User: The target is the small subunit of acetolactate synthase: MQTEKYTITMLVENEPGVTARVTGLFASRGYNIETICGAPTANPEMSRITITTNASPEQVEQIMKQVRRLVNVIKVRDMTGDDAVRREMAMICVKAQEPHRAEIQRIVENFRARVVDTGQSHYIIEATGSMEKIGALLRLLEPMGIKKVARSGILALYREPG
The starting minibinder is: GSSASEGSYYYPMTRDGDDVSLSASYSKDGKEASLNMEFDAKDKSDAEFNAFLAEFADAVSNGDIERARELAEEFAKQ

In silico complex, binder last:
């Protein structure tokens, strides 16, 4: 079976070592972590960890079974399907020297991104979308000179029933 | 038991092929600390990378951004 991209979320108790146990499971199986994002929920005693990975369906099934058994893991959900929305946001600081300013602005418009900071020699660009969209934007901006990138990793929520 | 951290934290990482973008932030009582870092992971196995991430994310979740920076800098220089 070929690998596919999966988005897995975990609701965990916000205790020391919980993240290390989750990522340690991935390490012990040799699975890649393509993205990871962790933050507290509105309940400060709980955190949500979202991981994307390229794996076979059989590997993901095993990962989810084992993650569910870890201490402090409350829930594990597969949010890969069409019943969830998945988004990444990035902020990109790019050199904005005169020959490139118009081209950068055109790229920003084509990607429906925004310039959120400007200076004499830089722009900071905010973009939201799929991981692939963010990657494509970065590749187009690379020739101008990317100074810094901050990427959010994947956030995912189930769609509400209609 | 009591939580180890009362602040807000965030530790995103994206790996696009071998290109890694890694960030962390921690905020408590109006004070913030953050890091942002990029490196190439072509010479790292998934096991090595995941072990690094475990230590990195744990440091961030406990508010120790300086340790997180040190871990990432040491990992990236190889």
């Amino acid at each position: 079976m070929q690998t596919e991209k999966y988005t897995i979320t975990m609701l965990v108790e916000n205790e020391p070592g919980v993240t290390a146990r989750v990522t340690g499971l991935f390490a012990s199986r040799g699975y890649n972590i393509e993205t990871i994002c962790g933050a507290p929920t509105a309940n400060p005693e709980m955190s949500r960890i979202t991981i994307t990975t390229n794996a076979s369906p059989e590997q993901v099934e095993q990962i989810m079974k084992q993650v569910r058994r870890l201490v402090n893991v409350i829930k594990v959900r597969d949010m890969t399907g069409d019943d969830a929305v998945r988004r990444e946001m990035a902020m990109i600081c790019v050199k904005a020297q005169e020959p490139h300013r118009a081209e950068i602005q055109r790229i920003v418009e084509n990607f429906r991104a925004r310039v959120v900071d400007t200076g004499q020699s830089h722009y900071i660009i905010e973009a939201t979308g799929s991981m692939e969209k963010i990657g494509a934007l970065l590749r187009l901006l690379e020739p101008m000179g990317i100074k810094k990138v901050a990427r959010s990793g994947i956030l995912a929520l189930y769609r509400e029933p209609g | 038991g009591s939580s180890a951290s009362e602040g807000s934290y965030y530790y995103p990482m994206t790996r696009d092929g071998d290109d890694v973008s890694l960030s962390a932030s921690y905020s408590k009582d109006g004070k913030e600390a953050s890091l942002n870092m990029e490196f190439d992971a072509k010479d790292k196995s998934d096991a090595e990378f995941n072990a690094f991430l475990a230590e990195f994310a744990d440091a961030v979740s406990n508010g120790d951004i300086e340790r997180a920076r040190e871990l990432a800098e040491e990992f990236a220089k190889q």
Where do they meet?

Model: The binder's first strand pairs with target strand Glu34–Gly38. Its helix lies against target Thr19–Ala27 and Ile33, and its sheet reaches target Val149–Ser152. Every structure and binding effect here is computed, not measured.

User: The first round puts tryptophan in place of binder Asn36, glutamate for Asp46 and isoleucine for Ala57. The first two graze the target, while Ala57 rests on target Thr19. What happens?

Model: The variant underperforms the start in silico. It has no reliable pose, leaving the cause unclear.

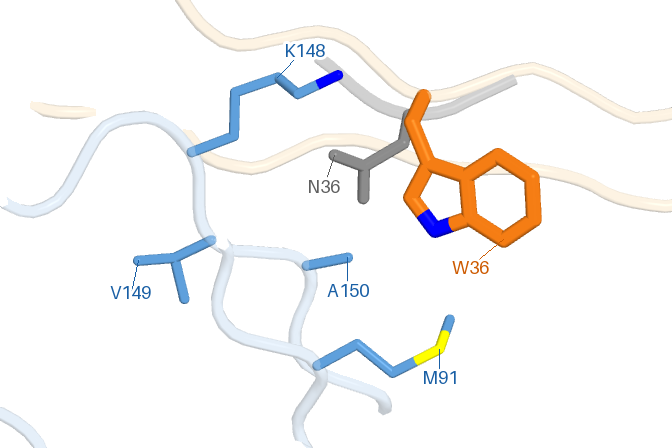
Tryptophan replacing Asn36 near target Val149 and Ala150, with old side chains gray, new ones orange and target residues blue. These views use one predicted model apiece and draw its polar contacts as dashes; the discussion ignores those that don't recur across predictions.

User: What about tryptophan in place of Tyr9 and valine for Ala54? Tyr9 covers target Gly38–Pro40 and hydrogen-bonds to Asn14 and Ser47; Ala54 meets target Ala20 and Thr23.

Model: Predicted binding is improved, making this the current lead. Trp9 loses those hydrogen bonds but covers the same patch plus Ser47, and Val54 keeps alanine's partners. Added nonpolar surface may explain the gain.

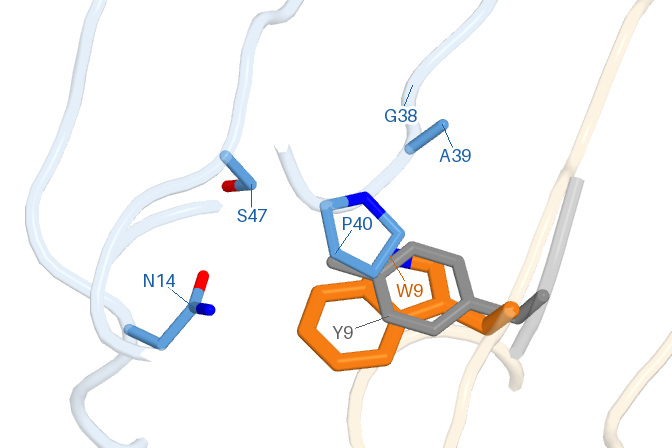
Tryptophan replacing Tyr9 beside target Gly38–Pro40.

User: And asparagine in place of both Asp16, which brushes target Gly135 and Arg151, and Asp58, which lies on target Ala20?

Model: That is inferior by the score. Asn58 keeps its contact, but Asn16 holds none steadily. Losing a negative charge near target Arg151 may matter.

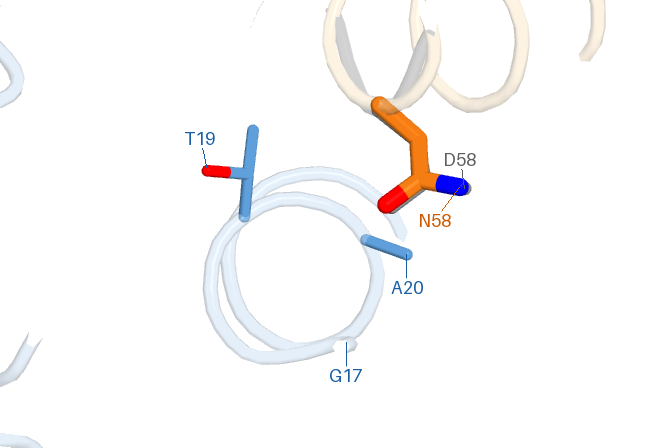
Asparagine replacing Asp58 near target Ala20.

User: Next is phenylalanine in place of Pro12, aspartate for Glu38 and glutamate for Ala57. These touch target Ser152, Lys148–Val149 and, lightly, Thr19, respectively.

Model: The predicted effect is strongly negative. Without a dependable pose, no single substitution can be blamed.

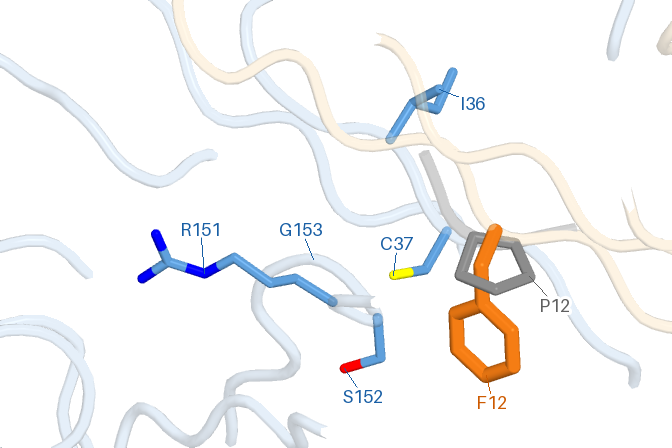
Phenylalanine replacing Pro12 near target Cys37 and Ser152.

User: How about lysine in place of Ala4, phenylalanine for Arg15 and tyrosine for Asn50? Ala4 skims target Pro16, Arg15 pairs with target Glu34, and Asn50 hydrogen-bonds to target Tyr31's backbone.

Model: Predicted binding is sharply reduced, and the placement is uncertain. Tyrosine may be too large to replace asparagine's backbone bond.

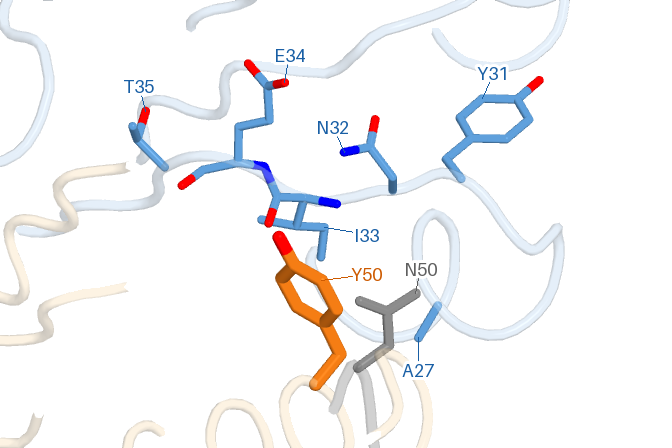
Tyrosine replacing Asn50, overlaid on the earlier pose near target Tyr31 and Ile33.

User: Take methionine in place of Ala4, histidine for Tyr11 and tyrosine for Leu53. Tyr11 covers target Thr19 and Ile36–Gly38; Leu53 meets target Ile33 and Ile36.

Model: This underperforms badly in silico, with no trustworthy pose. Polar groups may suit that greasy patch poorly.

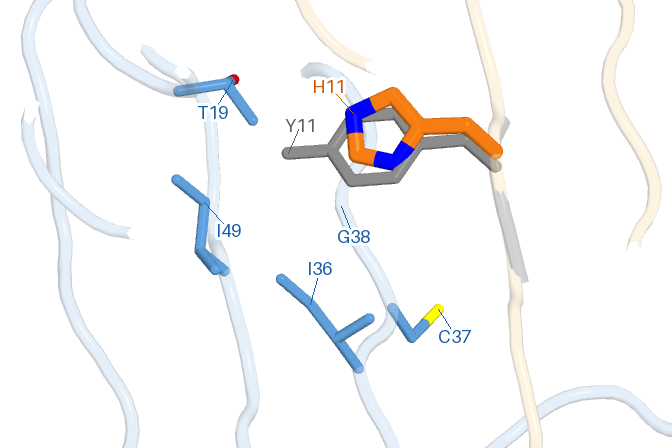
Histidine replacing Tyr11 near target Thr19 and Ile36.

User: Now lysine in place of Ser2, tryptophan for Pro12 and alanine for Met13. Ser2 is free, Pro12 touches target Ser152, and Met13 contacts target Ile33, Thr35 and Ile36.

Model: The trio is superior by the score and becomes the current lead. Trp12 spreads over target Cys37, Met89, Arg151 and Ser152, perhaps offsetting methionine's lost packing. Ala13 retains the backbone pairing with target Ile36.

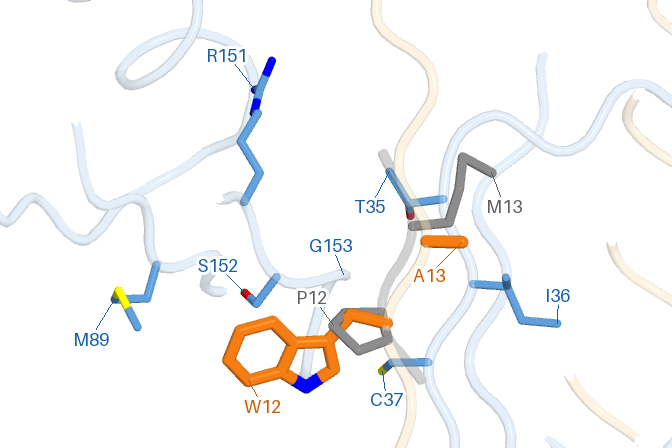
Tryptophan replacing Pro12 and alanine replacing Met13, near target Ile36, Cys37 and Arg151.

User: What of asparagine in place of Gly1, isoleucine for Ser21 and methionine for Asp58? Gly1 is free, Ser21 hydrogen-bonds to target Val149's backbone, and Asp58 touches target Ala20.

Model: Predicted binding is greatly reduced, and no convincing pose emerges. Isoleucine cannot supply serine's hydrogen bond, which may contribute.

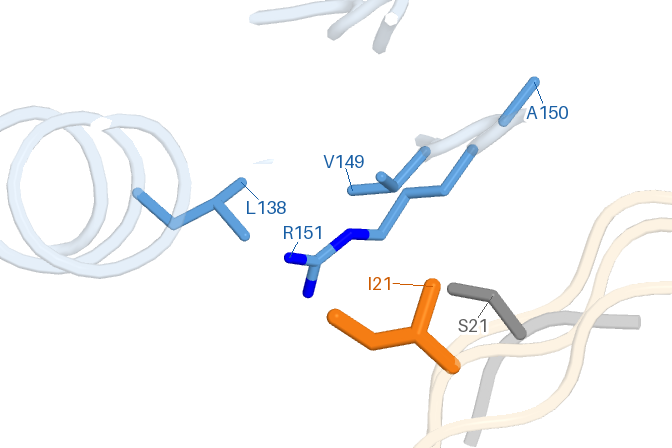
Isoleucine replacing Ser21 near target Val149.

User: Suppose leucine goes in place of Trp9, which covers target Gly38–Pro40, and tryptophan replaces that same Ser21?

Model: The pair is far inferior by the score. Leu9 only skims the patch, while Trp21 trades the hydrogen bond for contact with target Leu138, Val149 and Arg151. Either loss could be responsible.

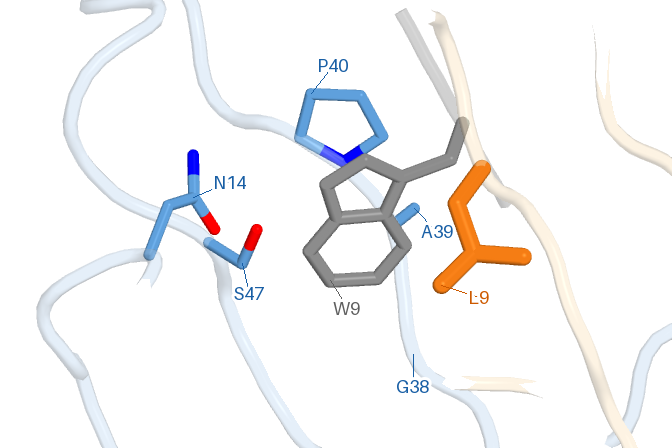
Leucine replacing Trp9 beside target Gly38–Pro40.

User: And asparagine in place of Lys2, which grazes target Glu45, with glutamate for Ser21?

Model: The predicted effect is heavily negative. Glu21 loses the backbone bond and hardly reaches target Arg151. Every larger residue tried there accompanies a steep drop, suggesting a need for something small.

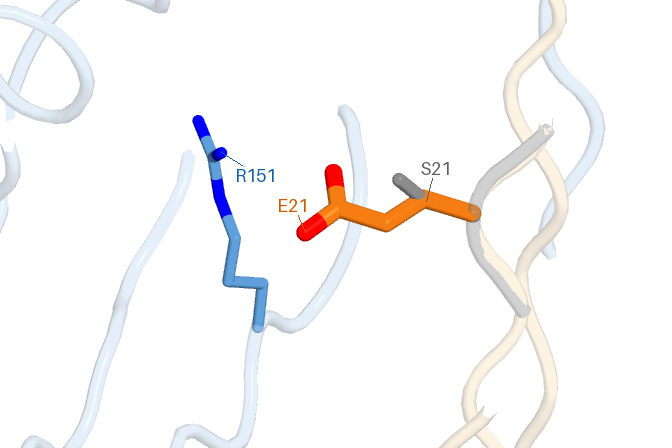
Glutamate replacing Ser21 near target Arg151, with the old binder overlaid on the new pose.

User: Consider threonine in place of Gly1, glycine for Ala4 and isoleucine for Glu38. Only Glu38 has steady contacts, with target Lys148 and Val149.

Model: Predicted binding is essentially unchanged, so the current lead stays. Ile38 rests on target Ala150 instead, implying that the charge is dispensable.

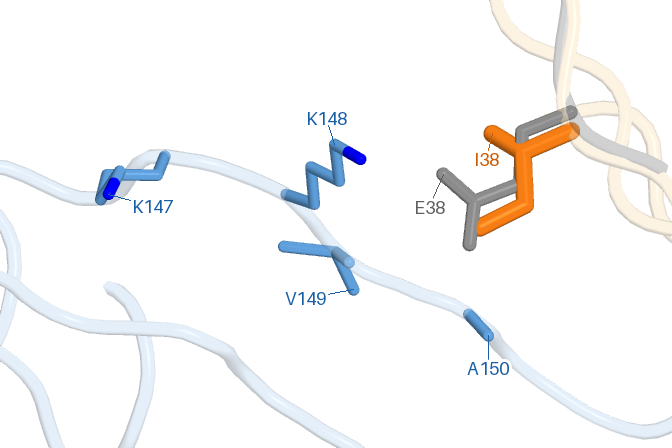
Isoleucine replacing Glu38 near target Lys148–Ala150.

User: Then arginine in place of that Glu38, with asparagine for Ala13, the backbone partner of target Ile36?

Model: This underperforms severely in silico. Arg38 forms a salt bridge with target Glu142, but the binder shifts, losing the pairing at position 13 and Asp16's bridge to target Arg151. One new charge pair apparently cannot compensate.

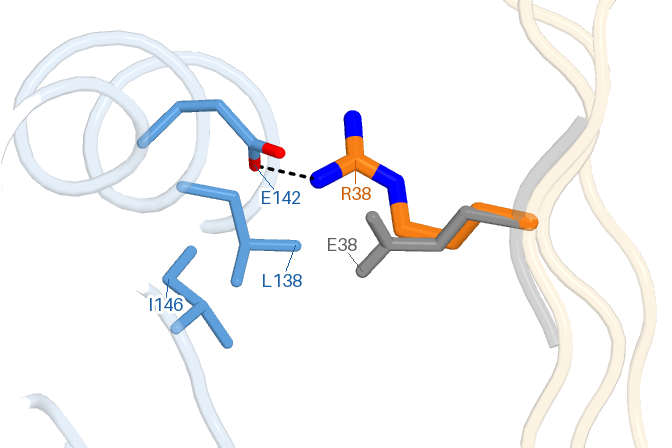
Arginine replacing Glu38 near target Glu142, with the old binder overlaid on the new pose.

User: What about arginine in place of Ser3, which holds no contact, and tyrosine for Phe49, which brushes target Ile33?

Model: The predicted effect is positive, giving a new current lead. Contacts at both positions look unchanged and do not explain it.

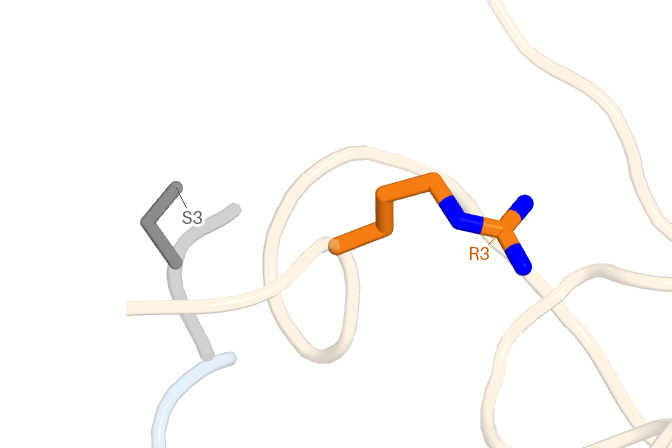
Arginine replacing Ser3, with the old binder overlaid on the new pose and no target residue close enough to draw.

User: Next comes alanine in place of Trp12, and asparagine for both Ser23 and Asp46. Trp12 covers target Cys37, Arg151 and Ser152; the others lack steady partners.

Model: This outperforms the current lead in silico and replaces it. Ala12 keeps only target Ser152, but Asn46 hydrogen-bonds to the target backbone at Gly30 and Tyr31. Binder Tyr10 and Asn36 also gain bonds to the target backbone, so a smaller residue 12 may let the sheet settle.

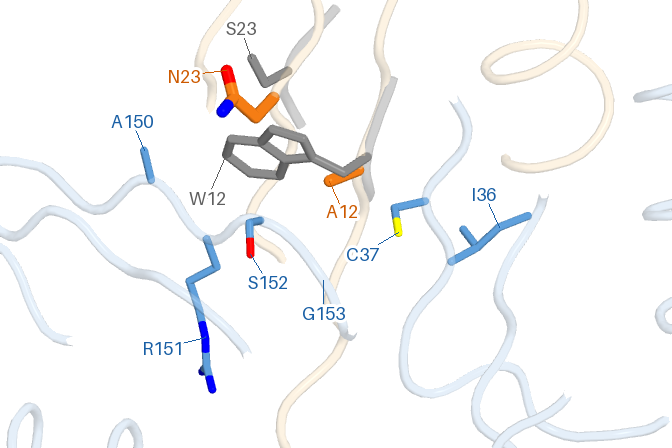
Alanine replacing Trp12 and asparagine replacing Ser23, near target Ala150–Ser152.

User: And valine in place of Thr14, glutamate for Ala51 and threonine for Ala57? Thr14 lies on target Thr35 and Arg151, Ala51 is free, and Ala57 grazes target Thr19.

Model: Predicted binding is improved, and all three carry forward. Val14 keeps the same partners, Glu51 has none, and Thr57 touches only lightly. Valine's nonpolar, strand-favoring side chain may help.

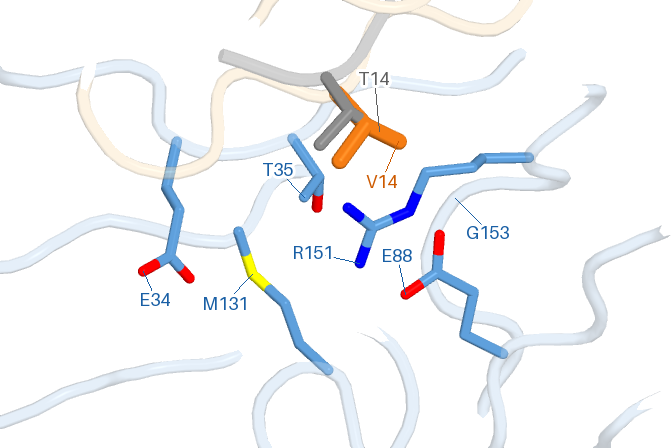
Valine replacing Thr14 near target Thr35 and Arg151.

User: How about tyrosine in place of Arg3 and glutamine for Ala12? Arg3 now pairs with target Asn14's backbone and touches Pro44 and Glu45; Ala12 meets target Ser152.

Model: That is much inferior by the score. Tyr3 retains only target Pro44, and although Gln12 adds target Cys37, binder Tyr10 loses its bond to target Ser152. Those losses probably outweigh the addition.

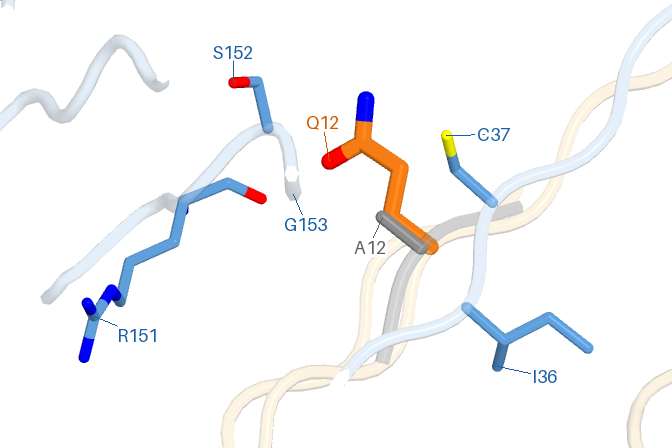
Glutamine replacing Ala12 near target Cys37 and Ser152.

User: What if serine goes in place of Ala12, with isoleucine for Ser5, which skims target Asn14?

Model: The two designs are about level by the score, so neither substitution is kept. Ser12 hydrogen-bonds to target Arg151's backbone and Ile5 lies along target Asn14–Pro16, yet these extra contacts bring no predicted gain.

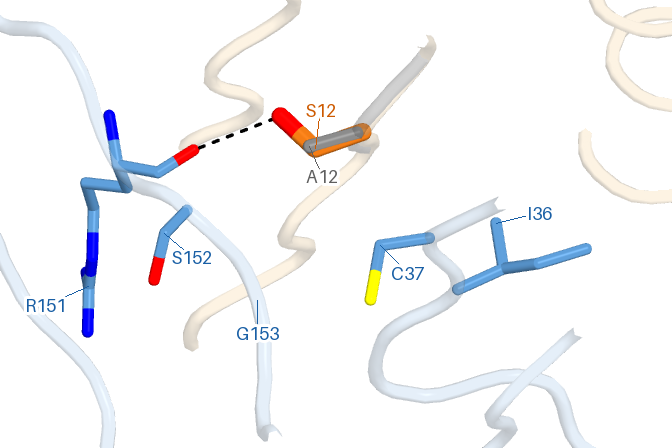
Serine replacing Ala12 near target Arg151.

User: Take phenylalanine in place of both Tyr10 and Tyr11, and aspartate for Asn46. Tyr10 hydrogen-bonds to target Ser152, Tyr11 covers target Thr19 and Ile36–Gly38, and Asn46 now just brushes target Gly30–Asn32.

Model: The predicted effect is neutral, and the current lead stands. Phe11 keeps every contact while Phe10 loses its bond, suggesting neither hydroxyl is essential.

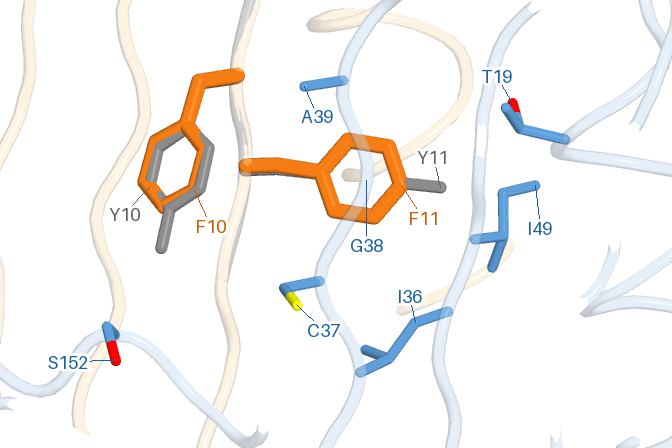
Phenylalanine replacing Tyr10 and Tyr11, near target Thr19, Ile36 and Ser152.

User: Which design is best overall?

Model: The one from the round introducing Val14, Glu51 and Thr57. It far outperforms the start in silico, with a confidently modelled interface: GKRASEGSWYYAAVRDGDDVSLNASYSKDGKEASLNMEFDAKDKSNAEYNEFLVEFTDAVSNGDIERARELAEEFAKQ

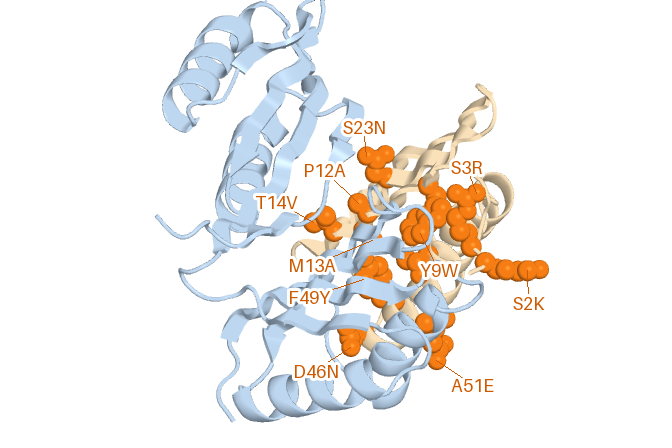
The final complex, target pale blue and binder pale orange, with side chains that differ from the start as orange spheres.

User: What does this target want from a binder?

Model: The predictions favor backbone pairing from binder positions 11, 13 and 15 to target Gly38, Ile36 and Glu34. Around it, they favor tryptophan at 9 over target Pro40, tyrosine or phenylalanine at 11, small residues at 12 and 13, and valine at 14. Asp16 complements target Arg151, with a small Ser21 nearby, and Arg3 lies by target Glu45. On the helix, Asn50 bonds to the target backbone while Leu53 and Val54 supply nonpolar packing.

They disfavor enlarging Ser21, shrinking Trp9, putting polar groups into the patch around target Ile36, and gaining a salt bridge at the cost of strand pairing. Because the substitutions come in groups, each preference remains an inference.